The target was phycocyanin subunit alpha from Geminocystaceae: MKTRLSDNLKLDNLVNYYRKASTRLNAAKNLSEREHQLAVECSLFILQKFPEYEKKEQWKQVCIRDIQYFIRCITYCLVADSTEPIDNYLLNGLKELYQSLGLSFSCCISALEFLKKNNELVKSEAEEVTFYIDYLLKSLS

The starting binder was a nanobody, numbered sequentially along its chain: QVQLVESGGGLVQAEGSLRLSCLVSGDTFSDSQMGWYRQAPGKQREFVARILRDGSTLYADSVRGRFTISKDNSKKTLYLQMGSLQPEDTAVYYCRLAGDEGYWGQGTQVTVSS

Predicted structure:
């Protein structure tokens, strides 16, 4: 009964599709709600790792803003189910991004590693976020 | 089910010390990210200190050098040792356990008199 097998496979594929989409959109929602908190905590982590930046005027405000931009782009990727927001807005503007962060590549890498490991999302949601963070990390190395 | 119970708050004079405790009940503790947050009257809740996934610690600028976060896995307890307290530290202090929805304690009041 080819029709019954097709119906079962079709239903399983639809259920799995909705479950994955729901997880991805929940990750986007939860990440967006935590954007400022994570950016502040990430900036403190970076300052602990690179204490010389404490001497730069307004470094913390600039760092928080730029980390929020990272998080926003990841959120857009989650909503779009695509790396295109990263490709179009972050990677194409790498020079401006480095100038905005006032940073070396190592600080950008450290910020992304913090966000990957410490986003406080449940495992399934964190895995969705990790995909885009790893894409960024690979693109920067 | 997970519950967080803070204790150790109270009234203390400026330059004094307090130690807050957060007892975690339930099965989830050992690998969890935990932290302390505070909320002064009329202000938004703000970050104080956090133990990261790798066991390292992170502090807000306003408390670095004065506060120490630690945890004791055998007692399922998170601690915040607060020294050199100032009136600006007056707030309700909340324990947080990271997770699905996140878990918050009920809060413990710390009041620092000048």
């Amino acid at each position: 009964m080819k029709t019954r097998l097709s119906d079962n496979l079709k239903l399983d594929n639809l259920v799995n599709y909705y479950r994955k989409a729901s997880t991805r959109l929940n990750a986007a929602k939860n990440l967006s709600e935590r954007e400022h908190q994570l950016a502040v905590e990430c900036s403190l982590f970076i300052l602990q790792k690179f204490p010389e930046y404490e001497k730069k005027e307004q470094w913390k405000q600039v760092c928080i803003r730029d980390i929020q931009y990272f998080i926003r782009c990841i959120t857009y990727c989650l909503v779009a189910d695509s790396t295109e927001p990263i490709d179009n807005y972050l990677l194409n503007g790498l020079k401006e991004l480095y100038q905005s962060l006032g940073l070396s590549f190592s600080c950008c890498i450290s910020a992304l590693e913090f966000l990957k490991k410490n986003n406080e999302l449940v495992k399934s949601e964190a895995e969705e976020v990790t995909f885009y963070i790893d894409y960024l990390l690979k693109s920067l190395s | 089910q997970v519950q967080l119970v803070e204790s150790g708050g109270g009234l203390v004079q400026a330059e004094g010390s307090l130690r807050l405790s957060c007892l975690v009940s339930g099965d989830t503790f050992s690998d969890s990210q935990m932290g302390w947050y505070r909320q002064a009257p009329g202000k938004q809740r703000e970050f104080v200190a956090r133990i990261l996934r790798d066991g390292s610690t992170l502090y807000a600028d306003s408390v670095r050098g004065r506060f120490t976060i630690s945890k004791d896995n055998s007692k399922k307890t998170l601690y915040l040792q607060m020294g050199s307290l100032q009136p600006e530290d007056t707030a309700v202090y909340y324990c947080r356990l990271a997770g699905d929805e996140g878990y918050w304690g009920q809060g413990t009041q710390v009041t620092v008199s000048s």

All structures here were modeled, and every effect on binding is a prediction rather than a measurement.

The first design made the mutation G99→S in CDR3, where the glycine had only grazed the target's R34, E120 and V122. Predicted binding after G99→S was weaker. The serine formed a backbone-to-backbone hydrogen bond with target K123, while binder Y37 traded its hydrogen bond to target Q37 for one to E120. Losing glycine's flexibility may have shifted the binder unfavorably. The starting sequence remained the baseline, the best design so far.

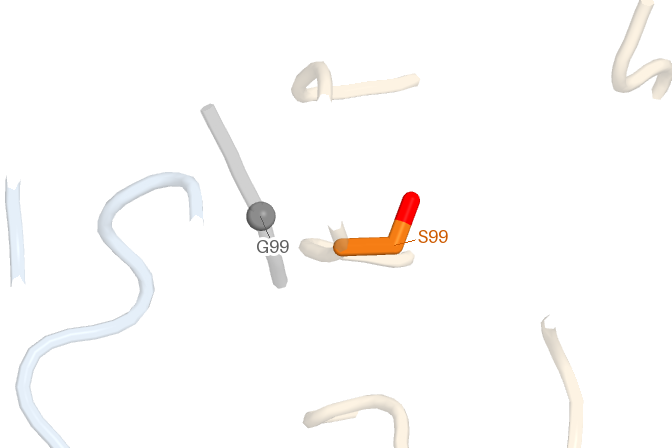
G99→S, with the old binder laid onto the new pose, the old residue gray and the new one orange; target residues, blue in these close-ups, are too distant to appear. In every panel, a dashed line is a polar contact in that particular model; a bond that most other predictions lack is treated as absent in the text.

Next came Q33→K in CDR1, where the glutamine lay at the fringe of target K117 and N118. Against the baseline, Q33→K likely lost on binding by a wide margin. The complex could not be modeled reliably, so there were no new contacts to inspect. One plausible cause was repulsion between the new lysine and target K117.

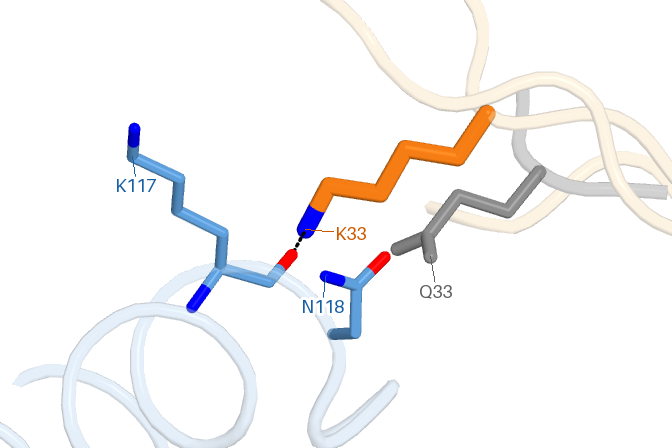
Q33→K beside target K117 and N118.

L52→F/R53→K altered neighboring CDR2 residues. L52 had nestled against target F45, F114 and N118, while R53 had hydrogen-bonded to the backbone of K117 and, through its own backbone, to N118. Put simply, the pair was predicted to make the binder stick far less tightly. No dependable binding mode emerged. Phenylalanine may have crowded the target's aromatic rings, although the lysine could also have contributed.

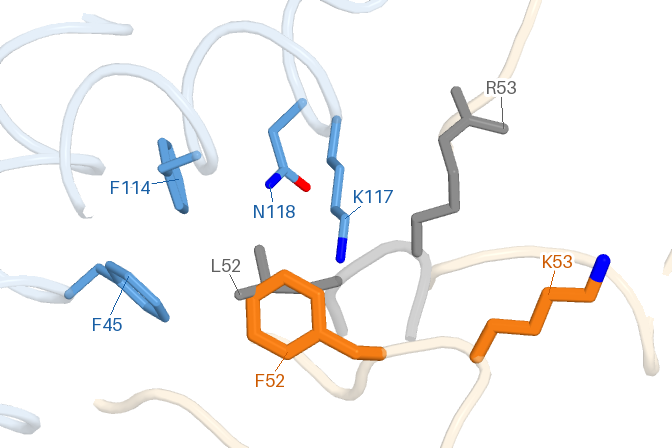
L52→F/R53→K with target F45, F114, K117 and N118.

The mutation A98→S added a hydroxyl to a CDR3 residue that rested on target E120. This substitution reduced predicted affinity. Serine kept the same contact but gained no hydrogen bond, suggesting that the extra size and polarity brought no compensation.

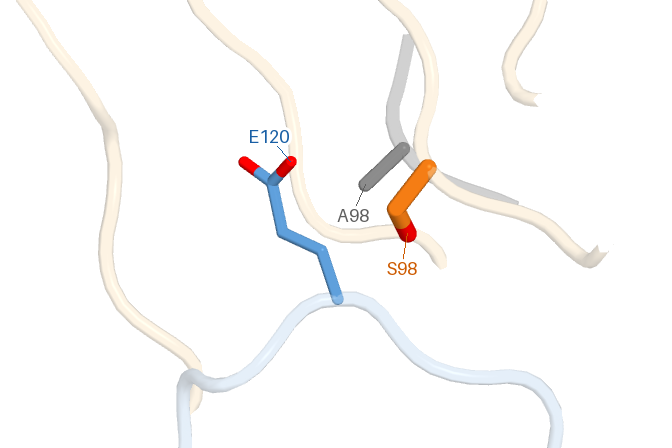
A98→S next to target E120.

Q33→V/L52→F replaced both the glutamine near target K117 and N118 and the leucine against F45, F114 and N118. In the model, this form performed far worse than the baseline. Its position on the target was uncertain. F52 had now appeared in two large losses, which made it a suspect without clearing either partner mutation.

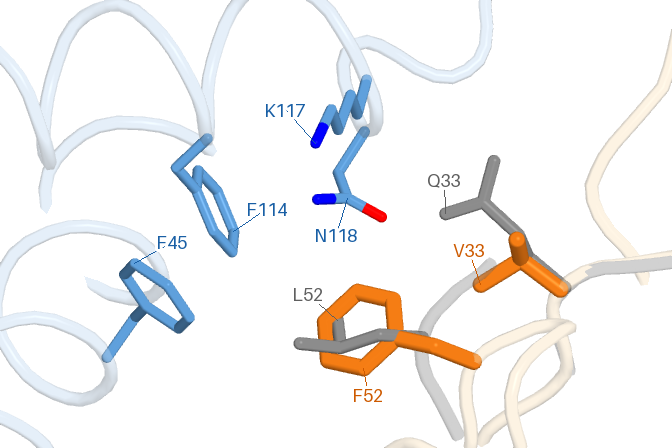
Q33→V/L52→F laid onto the baseline pose, with target F45, F114, K117 and N118.

R50→K/L58→Q changed CDR2 again. R50 had formed salt bridges with target E41 and E120 and a hydrogen bond to the N118 backbone; L58 had lain across E41, L44, F45 and F114. These mutations were expected to lower affinity sharply. The binder found no convincing placement. Lysine lacks arginine's branched array of hydrogen-bond donors, and glutamine is a polar partner for a largely hydrophobic patch, so either could have been responsible.

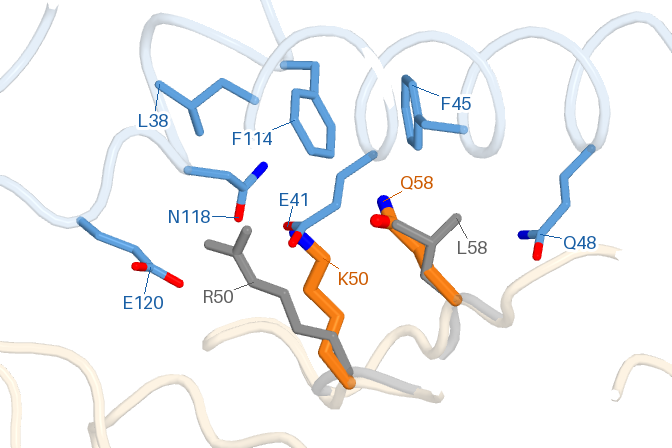
R50→K/L58→Q laid onto the baseline pose, with target L38, E41, F45, Q48, F114, N118 and E120.

R53→E/A98→G reversed the charge of the residue bonded to target K117 and N118 and removed the methyl group touching E120. Predicted binding after this pair was stronger, and it became the baseline. E53 lay against K117 and kept the backbone bond to N118, while G98 only skimmed E120. Binder Q33 gained a hydrogen bond to the K117 backbone and contact with E120. Removing positive charge beside a lysine, or making room near E120, may have helped; the two effects could not be separated.

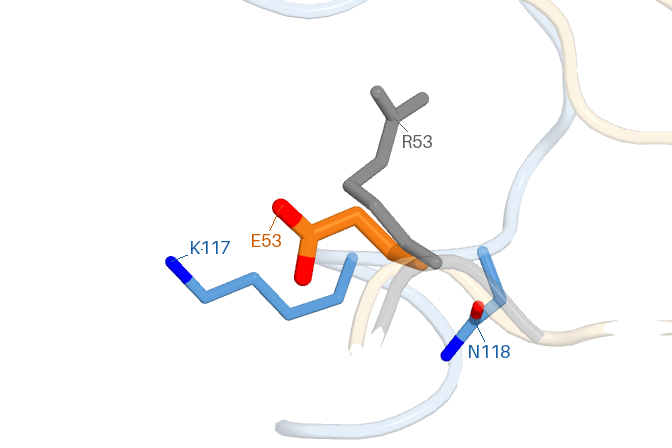
R53→E with target K117 and N118.

R96→P/D100→I followed in CDR3. R96 had made a salt bridge with target E120, despite sitting near the like-charged R34, and D100 had contacted V122. Against the new baseline, the pair likely lost on binding. P96 made no lasting contact, I100 merely brushed target N30 and R34, and binder Q33 stopped leaning on N118. The missing salt bridge was a plausible cause, as was proline's constraint on the backbone.

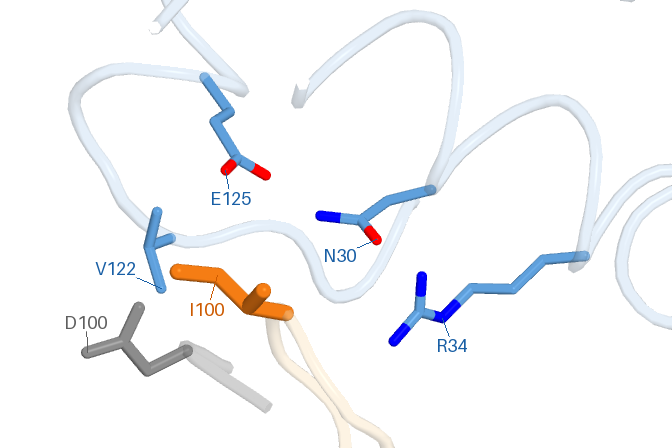
D100→I with target N30, R34, V122 and E125.

L58→W/Y59→D exchanged the CDR2 leucine covering target E41, L44, F45 and F114 and the tyrosine lightly touching L44 and Q48. Put simply, the modeled binder stuck much less tightly. No trustworthy complex was obtained. Tryptophan may have been too bulky, or aspartate a poor replacement for the aromatic ring.

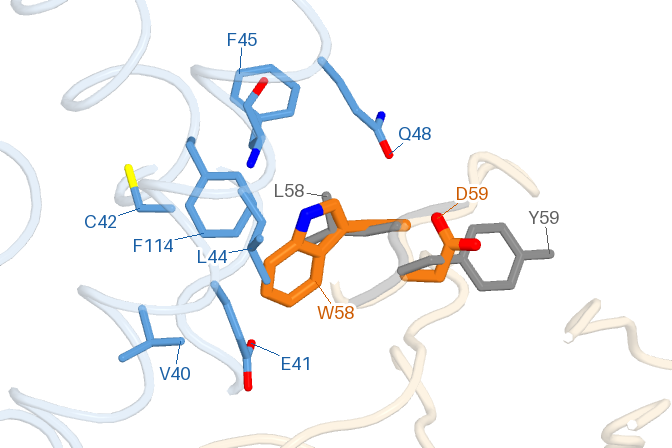
L58→W/Y59→D laid onto the baseline pose, with target V40, E41, C42, L44, F45, Q48 and F114.

L52→G removed the side chain lying against target F45, F114 and N118. The substitution greatly reduced predicted affinity. The model could no longer place the binder with confidence. As a lone mutation, it showed that this leucine mattered, probably by burying the target's aromatic surface.

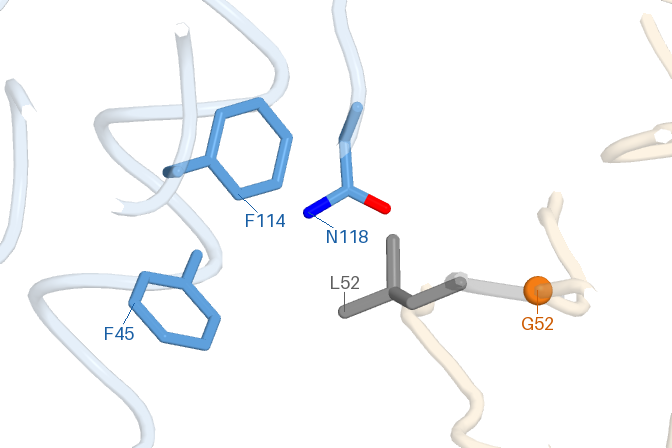
L52→G laid onto the baseline pose, with target F45, F114 and N118.

E101→G/G102→L changed two CDR3 residues that had no persistent contact with the target. This form was predicted to perform better than the baseline and was carried forward. G101 stayed clear of the target, but L102 settled against R34, while binder R50 lost its salt bridge to target E120. Leucine may have gained by covering the aliphatic stem of R34, although the glycine's share was unknown.

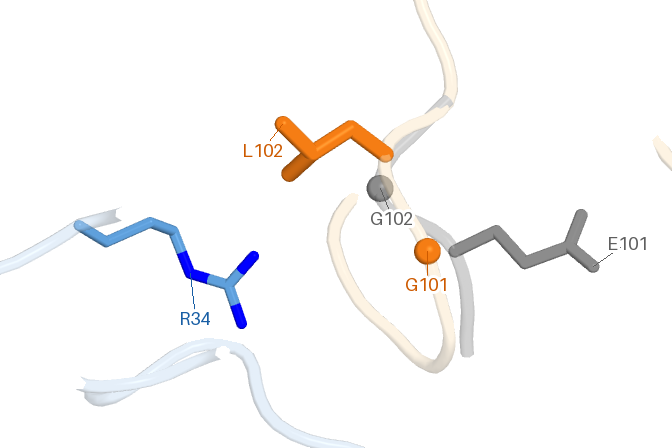
E101→G/G102→L near target R34.

G98→N restored a side chain where glycine had scarcely reached target E120. This mutation was expected to lower affinity substantially. Yet N98 pressed against E120 and hydrogen-bonded to the target's L121 backbone, and binder R50 regained its bridge to E120. The contacts did not explain the loss, but together with the serine result it suggested little tolerance for larger polar residues here.

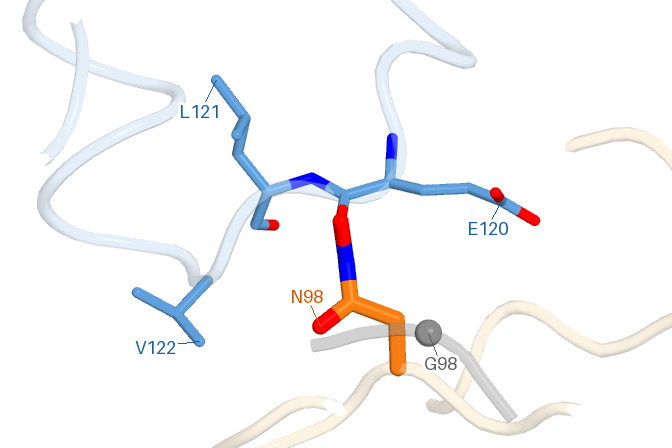
G98→N with target E120, L121 and V122.

L52→E/R96→K replaced the leucine on target F45, F114 and N118 and the arginine paired with E120. Computed binding after these mutations was far weaker. The arrangement of the complex was unresolved. Burying a carboxylate against phenylalanines was probably costly, so little could be concluded about the lysine.

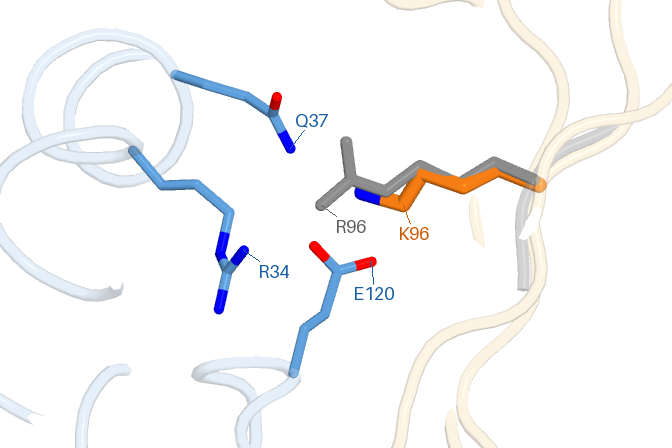
R96→K laid onto the baseline pose, with target R34, Q37 and E120.

E53→Y/G98→N combined changes to the glutamate contacting target K117 and N118 and the glycine near E120. Against the baseline, the pair likely lost on binding. Y53 preserved the glutamate's contacts. N98 bonded to the E120 backbone and binder R50 again bridged to E120, but binder Q33 lost its hold on that residue. The loss was smaller than with G98→N alone, suggesting that tyrosine softened it and that position 53 did not strictly need a negative charge.

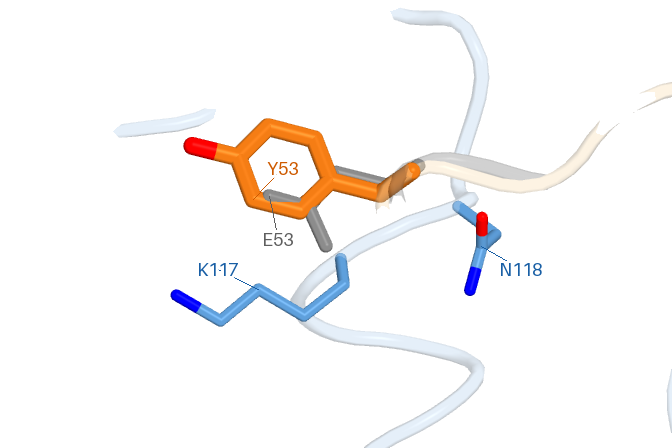
E53→Y with target K117 and N118.

D100→H changed a CDR3 residue that by now had only glancing contact with target V122. Put simply, it was predicted to make the binder stick more tightly, and this design became the baseline. Histidine touched V122 just as lightly, so contacts offered no explanation. Removing a negative charge near the target's acidic E120 loop may have helped.

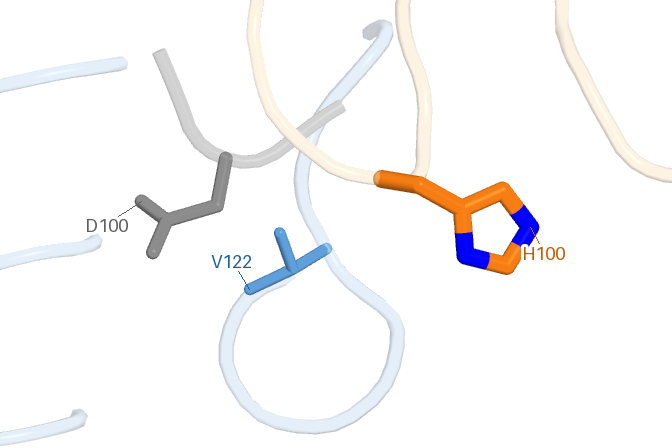
D100→H, with the old binder laid onto the new pose, beside target V122.

L58→M/R96→F replaced the leucine spanning target E41, L44, F45 and F114 and the arginine that now bonded to both Q37 and E120. The double substitution severely reduced predicted affinity. No credible docked structure resulted. Phenylalanine could supply neither of arginine's polar interactions, though methionine might also have fitted poorly.

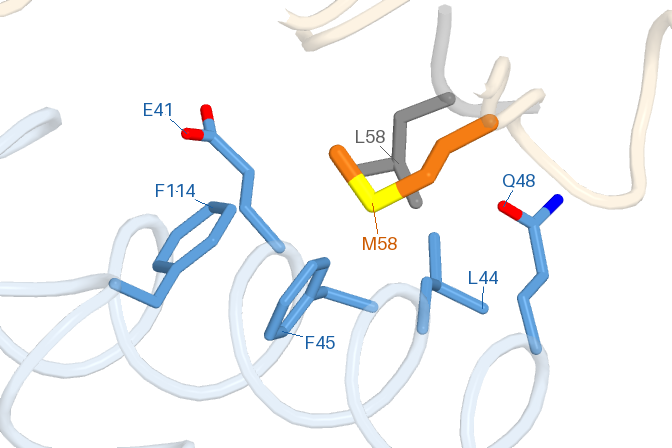
L58→M with target E41, L44, F45, Q48 and F114.

L58→I moved the branch point of the side chain resting on target E41, L44, F45 and F114. The modeled L58→I form performed about on a par with the baseline, which was retained. Isoleucine kept E41, F45 and F114 and exchanged L44 for Q48. Similar size and hydrophobicity apparently sufficed.

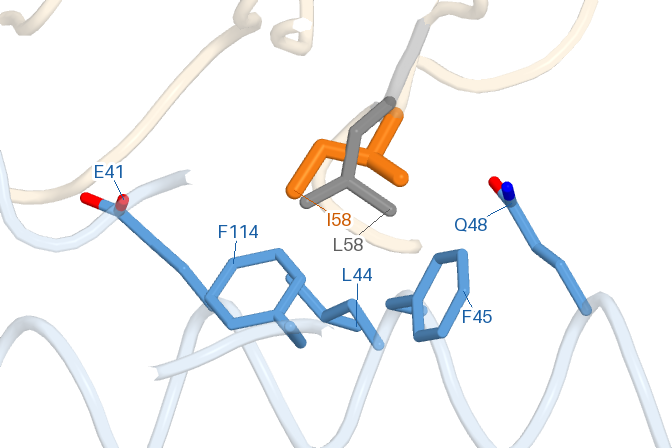
L58→I with target E41, L44, F45, Q48 and F114.

The best design overall carried R53→E/A98→G/D100→H/E101→G/G102→L. It was predicted to bind far better than the starting nanobody, with a confidently modeled interface: QVQLVESGGGLVQAEGSLRLSCLVSGDTFSDSQMGWYRQAPGKQREFVARILEDGSTLYADSVRGRFTISKDNSKKTLYLQMGSLQPEDTAVYYCRLGGHGLYWGQGTQVTVSS

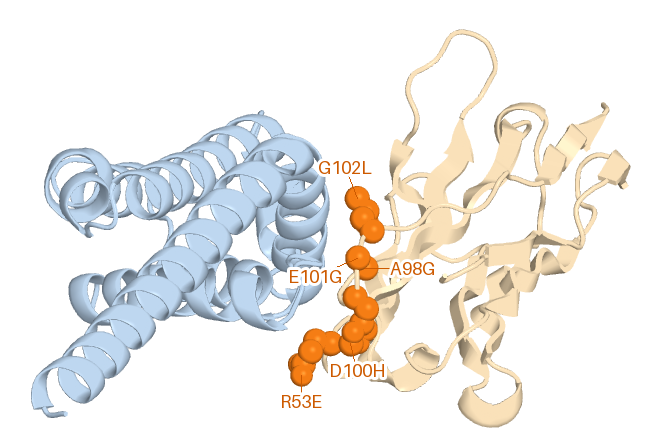
The final complex, with the target pale blue, the binder pale orange and the side chains that differ from the start shown as orange spheres.

The predictions favored a binder that covered the target's hydrophobic L44, F45 and F114 with medium-sized aliphatic side chains: leucine at 52 and leucine or isoleucine at 58, supported by framework F47. Around this patch, binder R50 and Y37 engaged target E41, R96 paired with E120, D61 paired with K60, and Q33 bonded to the backbone of K117 and E120. The preferred periphery had no positive charge at binder position 53, glycines at 98 and 99, histidine at 100, and G101 together with L102 beside target R34.

The clearest things to avoid in the binder, according to the models, were lysine at 33, removal of the side chain at 52, serine or asparagine at 98, and serine at 99. Aromatic or polar replacements at 52 and 58, and replacement of R50 or R96, also fared poorly, although only in combination with other mutations.